Scientist: The target is a PPOX class F420-dependent oxidoreductase from Actinomycetes: MTATTDEELERLGAATYVSLTTFRRDGRAVATPVWASREADALWVWTEAGSGKVKRLHHDSRVLLAPCDARGRLQGAHVEGTARVSSAPEDLERVTRLHAAKYRLAFHAWRTLGRLVRGLPEYVAVEITLP

The starting design is a 94-residue minibinder: GPEEVKAAVLRIFLPAIDAYFEQLSQFIENEGEDTGDYEEAARRLRRAAELQELLTAEIELAVANTSAEGLTEEEYFFRIQGKLVVEIRRKLAQ

The predicted pose of the binder on its target:
Amino acid sequence: MTATTDEELERLGAATYVSLTTFRRDGRAVATPVWASREADALWVWTEAGSGKVKRLHHDSRVLLAPCDARGRLQGAHVEGTARVSSAPEDLERVTRLHAAKYRLAFHAWRTLGRLVRGLPEYVAVEITLP
Amino acid sequence: GPEEVKAAVLRIFLPAIDAYFEQLSQFIENEGEDTGDYEEAARRLRRAAELQELLTAEIELAVANTSAEGLTEEEYFFRIQGKLVVEIRRKLAQ
């Protein structure tokens, strides 16, 4: 892994929110703020299986990433990446462990809301690698 | 101190509520577009807004009515979480 790629992963992994850009079939970009956690040479995202971002990733695995605030306002430059969507138990265990370590009580609050407010689908893991 | 612990727990729950319901609203809107059932999407969005208002009010009440004295942030968080779960389930069962 290059020093530039390591610096980019470190910066993105340190950000509370990362703007994740995915692409529609017509090429239109859609950006949403997500939690992201770094392990080794990848960023890991935990998100709803039926979300628009996951649907878009099924036909276009390219992504753009940038640190952002909770509302998605950018706080740094975009970096290109490639996403792999997974529902494998090992990947779900990995991303939830990483998010619990990084986001601590906020992660538990989110899990509690999911128990109380039915309506979001099951979650998947998204592994993002940089070139 | 106790007031700092209360503030810290609110600083966790309130943004989480806002973020969760923003994602839920986006999901409902996308399903409405996919199915063409805009009346059901509107009903679901209205219920989501009511639930968001309820959860926000309940967490604020729980924090206002529960002492943080002698508790760590983590201990207080889980006490508040337990009260929220009980109260929300009670109100949704009605």

Where do they meet?

Colleague: Mainly along a largely hydrophobic target helix, L105 to R118. The binder's first and third helices lie against it, and its second contributes L55. These structures and the binding effects, however plausible, are computed rather than measured.

Scientist: Each round tests a binder substitution against the reference, the best design so far. What's the binding outcome of F77L, in helix 3?

Colleague: A predicted reduction, so F77 stays. Its ring spans target L105, H108 and A109, while leucine reaches only L105. Binder L55 and F78 also lose contacts, though F13 gains one. Leucine seems too small to cover this patch.

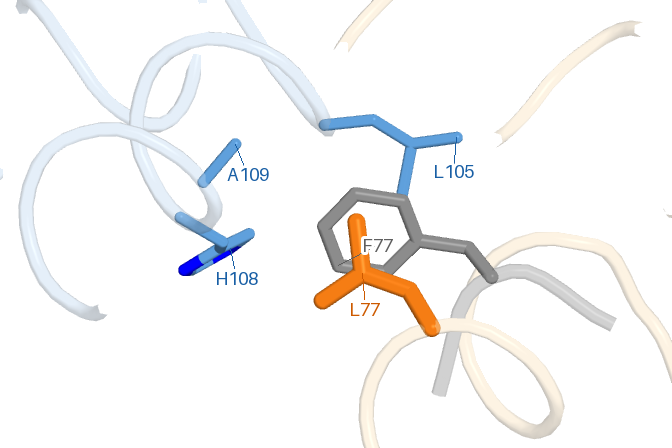
F77L beside target L105, H108 and A109, with the old side chain gray, the new one orange and target residues blue. These views use one predicted model apiece and draw its polar contacts as dashes; the text goes by what most predictions agree on, which may be fewer bonds.

Scientist: Would the binder bind better or worse after F27V, in helix 1?

Colleague: Neither, it's expected to be similar, and the reference stands. Phenylalanine rests against target G50, L120 and P121, whereas valine finds no lasting partner. That packing apparently adds little.

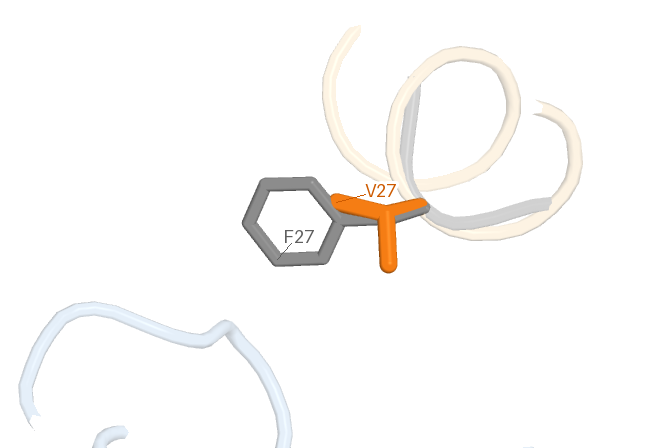
F27V, with the old binder laid onto the new pose and no target residue near enough to draw.

Scientist: Is binding gained or reduced with Y20D, in helix 1?

Colleague: Greatly reduced, in the prediction, so Y20 stays. Tyrosine lies against target W110, L113, G114, V117 and L120, and hydrogen-bonds to the V117 backbone. The aspartate variant can't be placed reliably, but a short, charged group probably suits this greasy surface poorly.

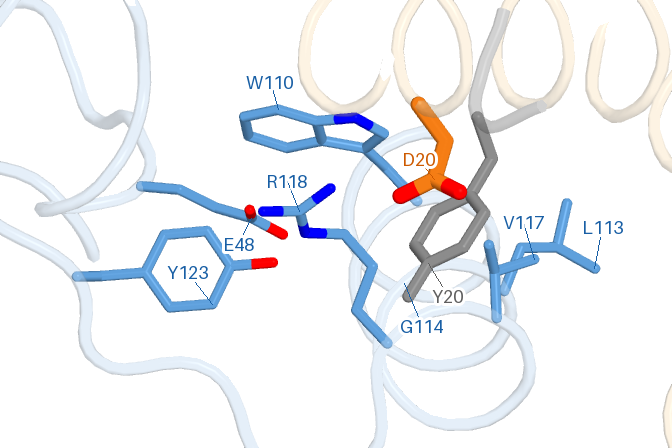
Y20D among target W110, L113, G114 and V117.

Scientist: Is E22Y, in helix 1, likely to hurt the interaction?

Colleague: No, it's predicted to help greatly, and becomes the reference. Glutamate has no stable contact, while tyrosine lies against R71 in a target loop and hydrogen-bonds to its backbone. Binder D18 and E33 gain salt bridges to target R71 and R28 respectively, and binder Q23 bonds to the target's P33 backbone. Binder Y20, L24 and F27 shed some packing, but the ring seems to anchor a second patch.

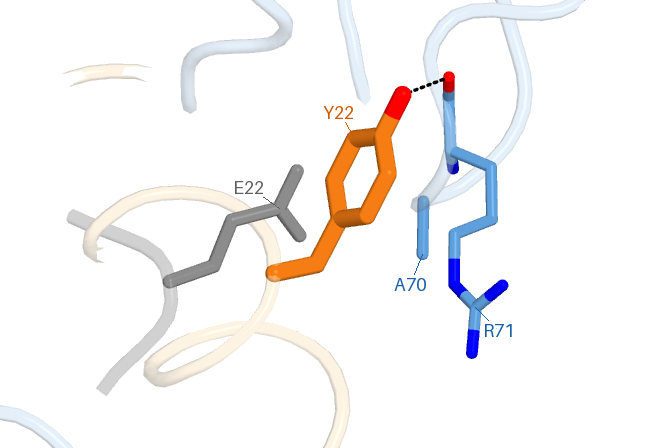
E22Y beside target A70 and R71.

Scientist: With Y22 in place, what's the outcome of Y20L?

Colleague: A drop in modelled binding, so it isn't kept. Leucine still meets target W110, L113, G114 and V117, perhaps less fully than a broad ring does. Binder L24 gains a contact, while A19 and F27 lose theirs.

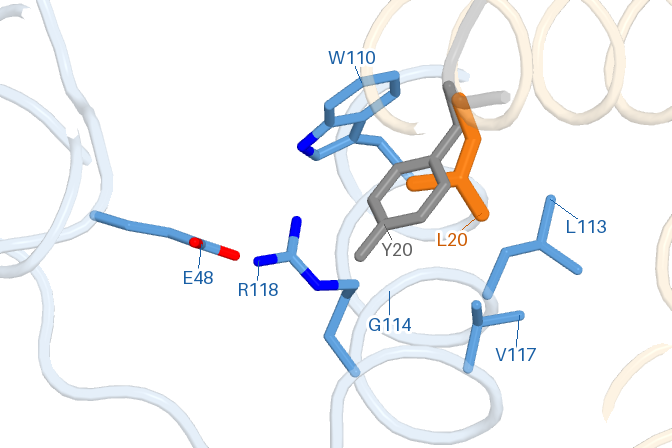
Y20L among target W110, L113, G114 and V117.

Scientist: Would binding be better or worse after A19H, next door?

Colleague: Far worse, by the prediction, so A19 stays. Alanine sits against target W110. Histidine keeps that contact and adds target Y17, so the contacts alone don't explain the loss. A bulky, polar ring may fit badly here.

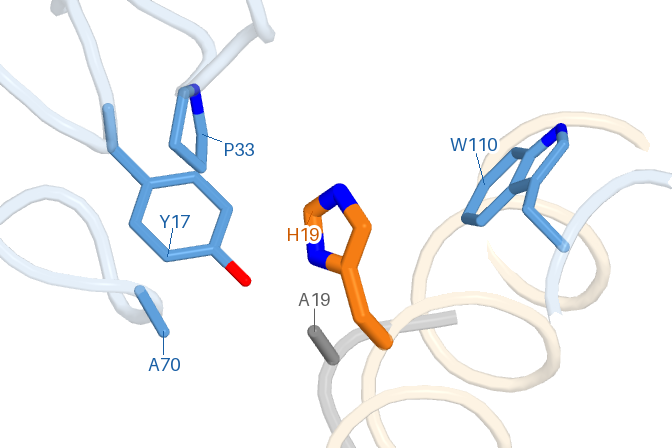
A19H near target Y17, P33, A70 and W110.

Scientist: Is binding gained or reduced with Y20N?

Colleague: Predicted binding falls sharply, and the reference holds. Asparagine hydrogen-bonds to target R118 and the W110 and G114 backbones, but gives up tyrosine's packing against G114 and V117. Binder L55 and L84 lose hydrophobic contacts too. The polar bonds apparently can't repay that.

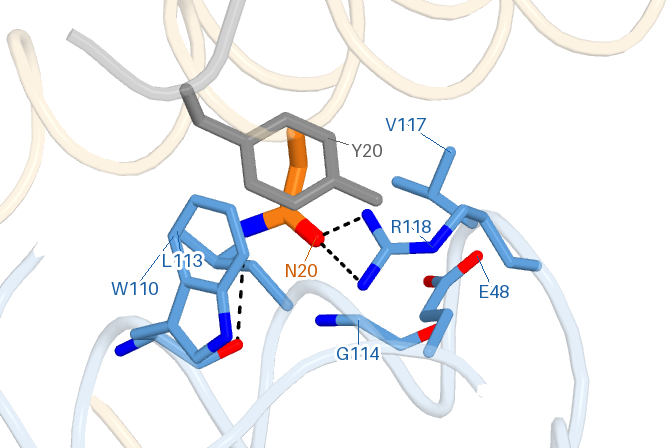
Y20N with target W110, G114, V117 and R118.

Scientist: Could you tell me whether F27E is likely to hurt?

Colleague: No, it's expected to help, and joins Y22 in the reference. Phenylalanine now touches target S51. Glutamate keeps that contact and hydrogen-bonds to the backbone of target G52, where a loop meets a helix, plausibly a good home for a carboxylate. Binder E33 also gains a salt bridge to target R24, although binder R44 nears the like-charged target R118.

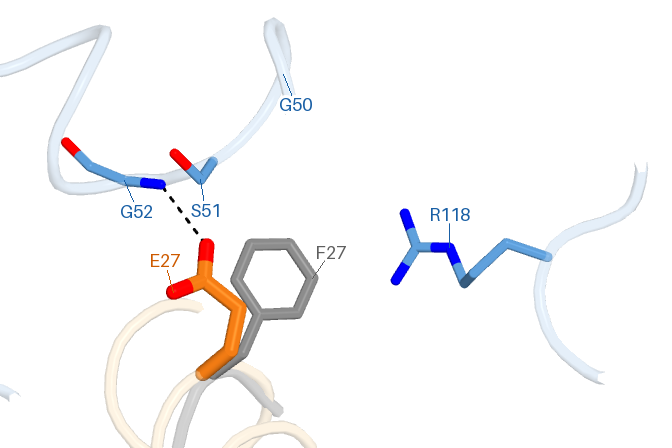
F27E beside target G50, S51, G52 and R118.

Scientist: What's the binding outcome of Q26A, in helix 1?

Colleague: No meaningful shift is predicted, so Q26 remains. Neither glutamine nor alanine engages the target consistently, so trimming the side chain presumably costs little.

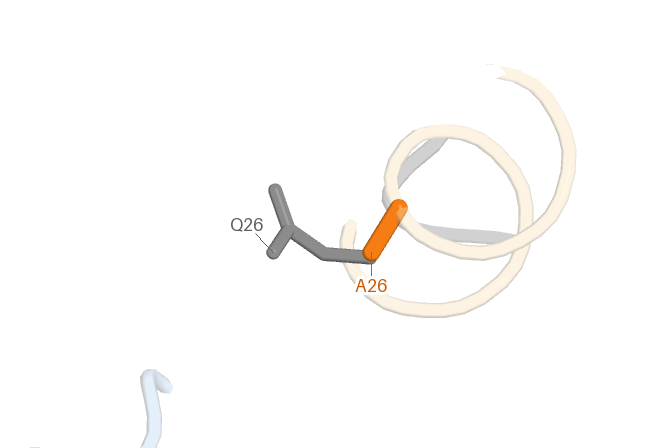
Q26A, with no target residue close enough to draw.

Scientist: Would the binder do better or worse with A19M?

Colleague: Worse, as modelled, so alanine is retained. Methionine keeps target W110 and reaches Y17 and V34. Binder Y22 takes over from Q23 in packing against target P33, and binder N30 bonds to target R24. As with histidine, more contact brings no benefit, suggesting that space is tight.

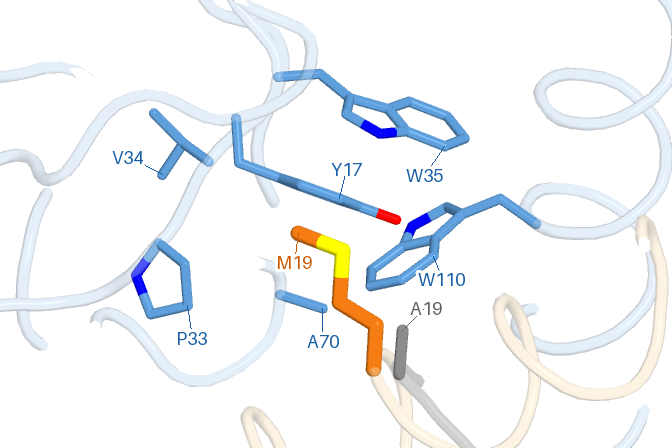
A19M among target Y17, P33, V34 and W110.

Scientist: Is binding gained or reduced with L92R, in helix 3?

Colleague: Neither; the prediction is about level, and L92 stays. Leucine only grazes target L116, while arginine hydrogen-bonds to its backbone. Binder L55 meanwhile loses target L113, which may offset any gain.

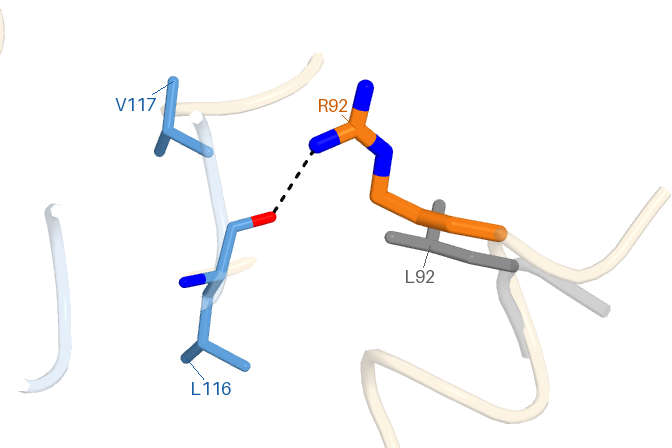
L92R near target L116 and V117.

Scientist: Is L55D, in helix 2, likely to hurt the interaction?

Colleague: Yes, it's predicted to, so it's dropped. Leucine rests on target L113, whereas aspartate merely brushes V117, and binder L84 lets go of target L116. A charge is probably costly beside these nonpolar side chains.

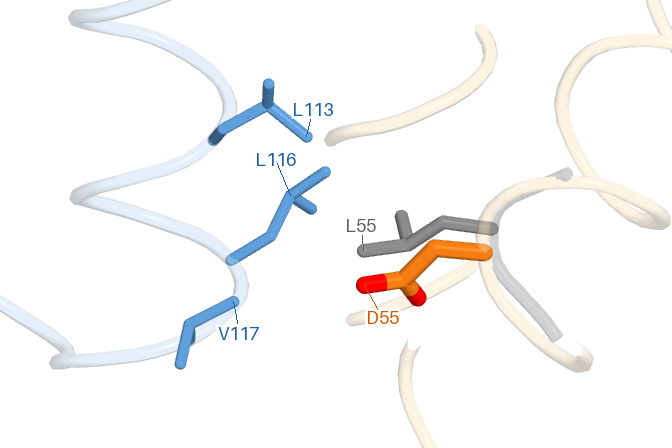
L55D beside target L113, L116 and V117.

Scientist: What's the outcome of Q23N, in helix 1?

Colleague: No real change in computed binding, so Q23 stays. The shorter amide keeps target W110 but loses both packing and the backbone bond at target P33. Binder Y22 now touches P33, and binder E27 forms a salt bridge with target K53, possibly compensating.

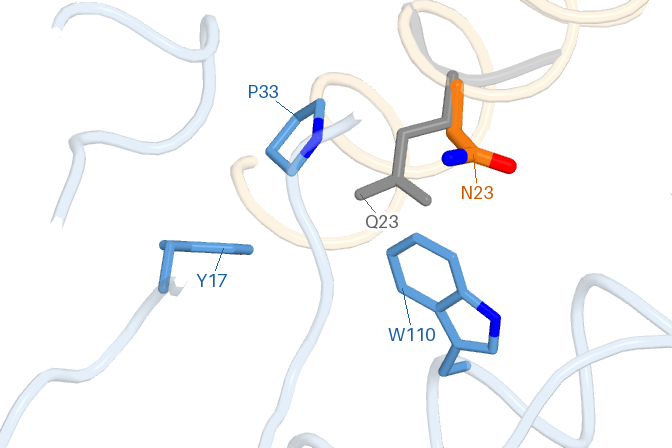
Q23N near target Y17, P33 and W110.

Scientist: Would binding be better or worse after L55F?

Colleague: Neither, it's predicted to be similar, and the reference stands. Phenylalanine extends leucine's contact with target L113 to L116 and V117. Taken with the aspartate round, this suggests that being nonpolar matters more here than extra size.

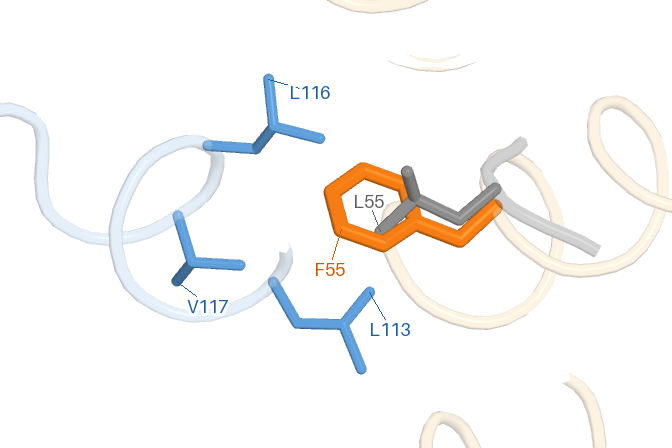
L55F beside target L113, L116 and V117.

Scientist: Is binding gained or reduced with F13M, in helix 1?

Colleague: Neither, according to the prediction, so F13 remains. Both side chains lie against target A109, and a flexible hydrophobic chain seems to cover that small residue as well as a ring does.

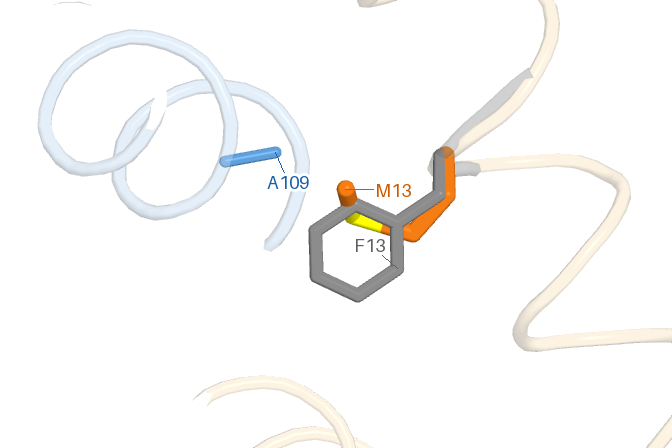
F13M beside target A109.

Scientist: Could you say whether R89Y, in helix 3, is likely to hurt?

Colleague: No, binding is expected to stay about the same, and R89 is kept. Arginine only skims target R115 and L116. Tyrosine makes no persistent contact, and binder L55 slips off target L113. Position 89 looks peripheral.

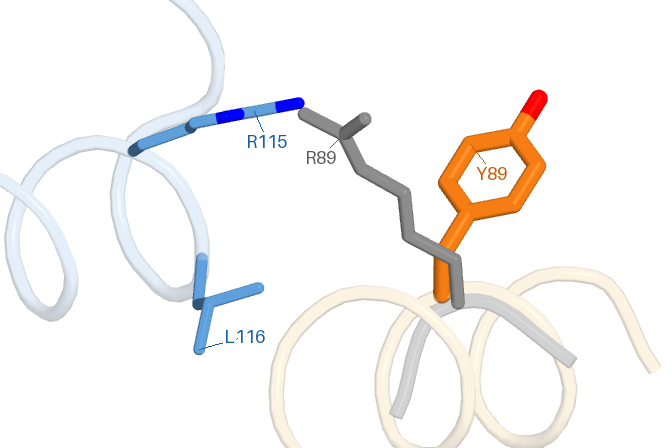
R89Y near target R115 and L116.

Scientist: Which design comes out best overall?

Colleague: The one carrying E22Y and F27E. Its interface is confidently modelled, and it is predicted to bind far better than the start: GPEEVKAAVLRIFLPAIDAYFYQLSQEIENEGEDTGDYEEAARRLRRAAELQELLTAEIELAVANTSAEGLTEEEYFFRIQGKLVVEIRRKLAQ

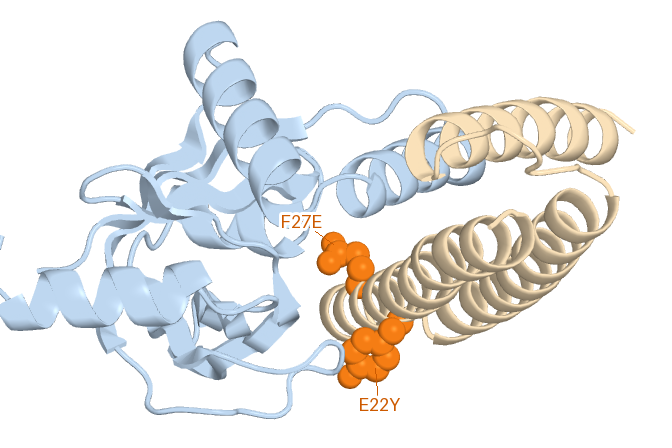
The whole final complex, with the target pale blue, the binder pale orange and the E22Y and F27E side chains as orange spheres.

Scientist: So what does this target want from a binder?

Colleague: The predictions favor hydrophobic cover along the target's L105 to R118 helix. That means tyrosine at binder position 20, against target W110 through V117, phenylalanine at 77, over target L105, H108 and A109, and a nonpolar residue such as leucine or phenylalanine at 55. Binder position 19 does best with a small alanine against target W110.

Beyond that helix, they favor side chains that bond to the target's backbone: tyrosine at binder position 22, reaching target R71, and glutamate at 27, reaching target G52. Salt bridges from acidic binder residues to target R24, R28 and R71 accompany these gains, though no round isolates their worth.

Binder positions 13, 23, 26, 89 and 92 tolerate the substitutions tried, without predicted benefit. What the predictions disfavor is bulk at 19, a negative charge at 55, and loss of the aromatic ring at 77 or 20, above all when a short polar or charged residue replaces Y20.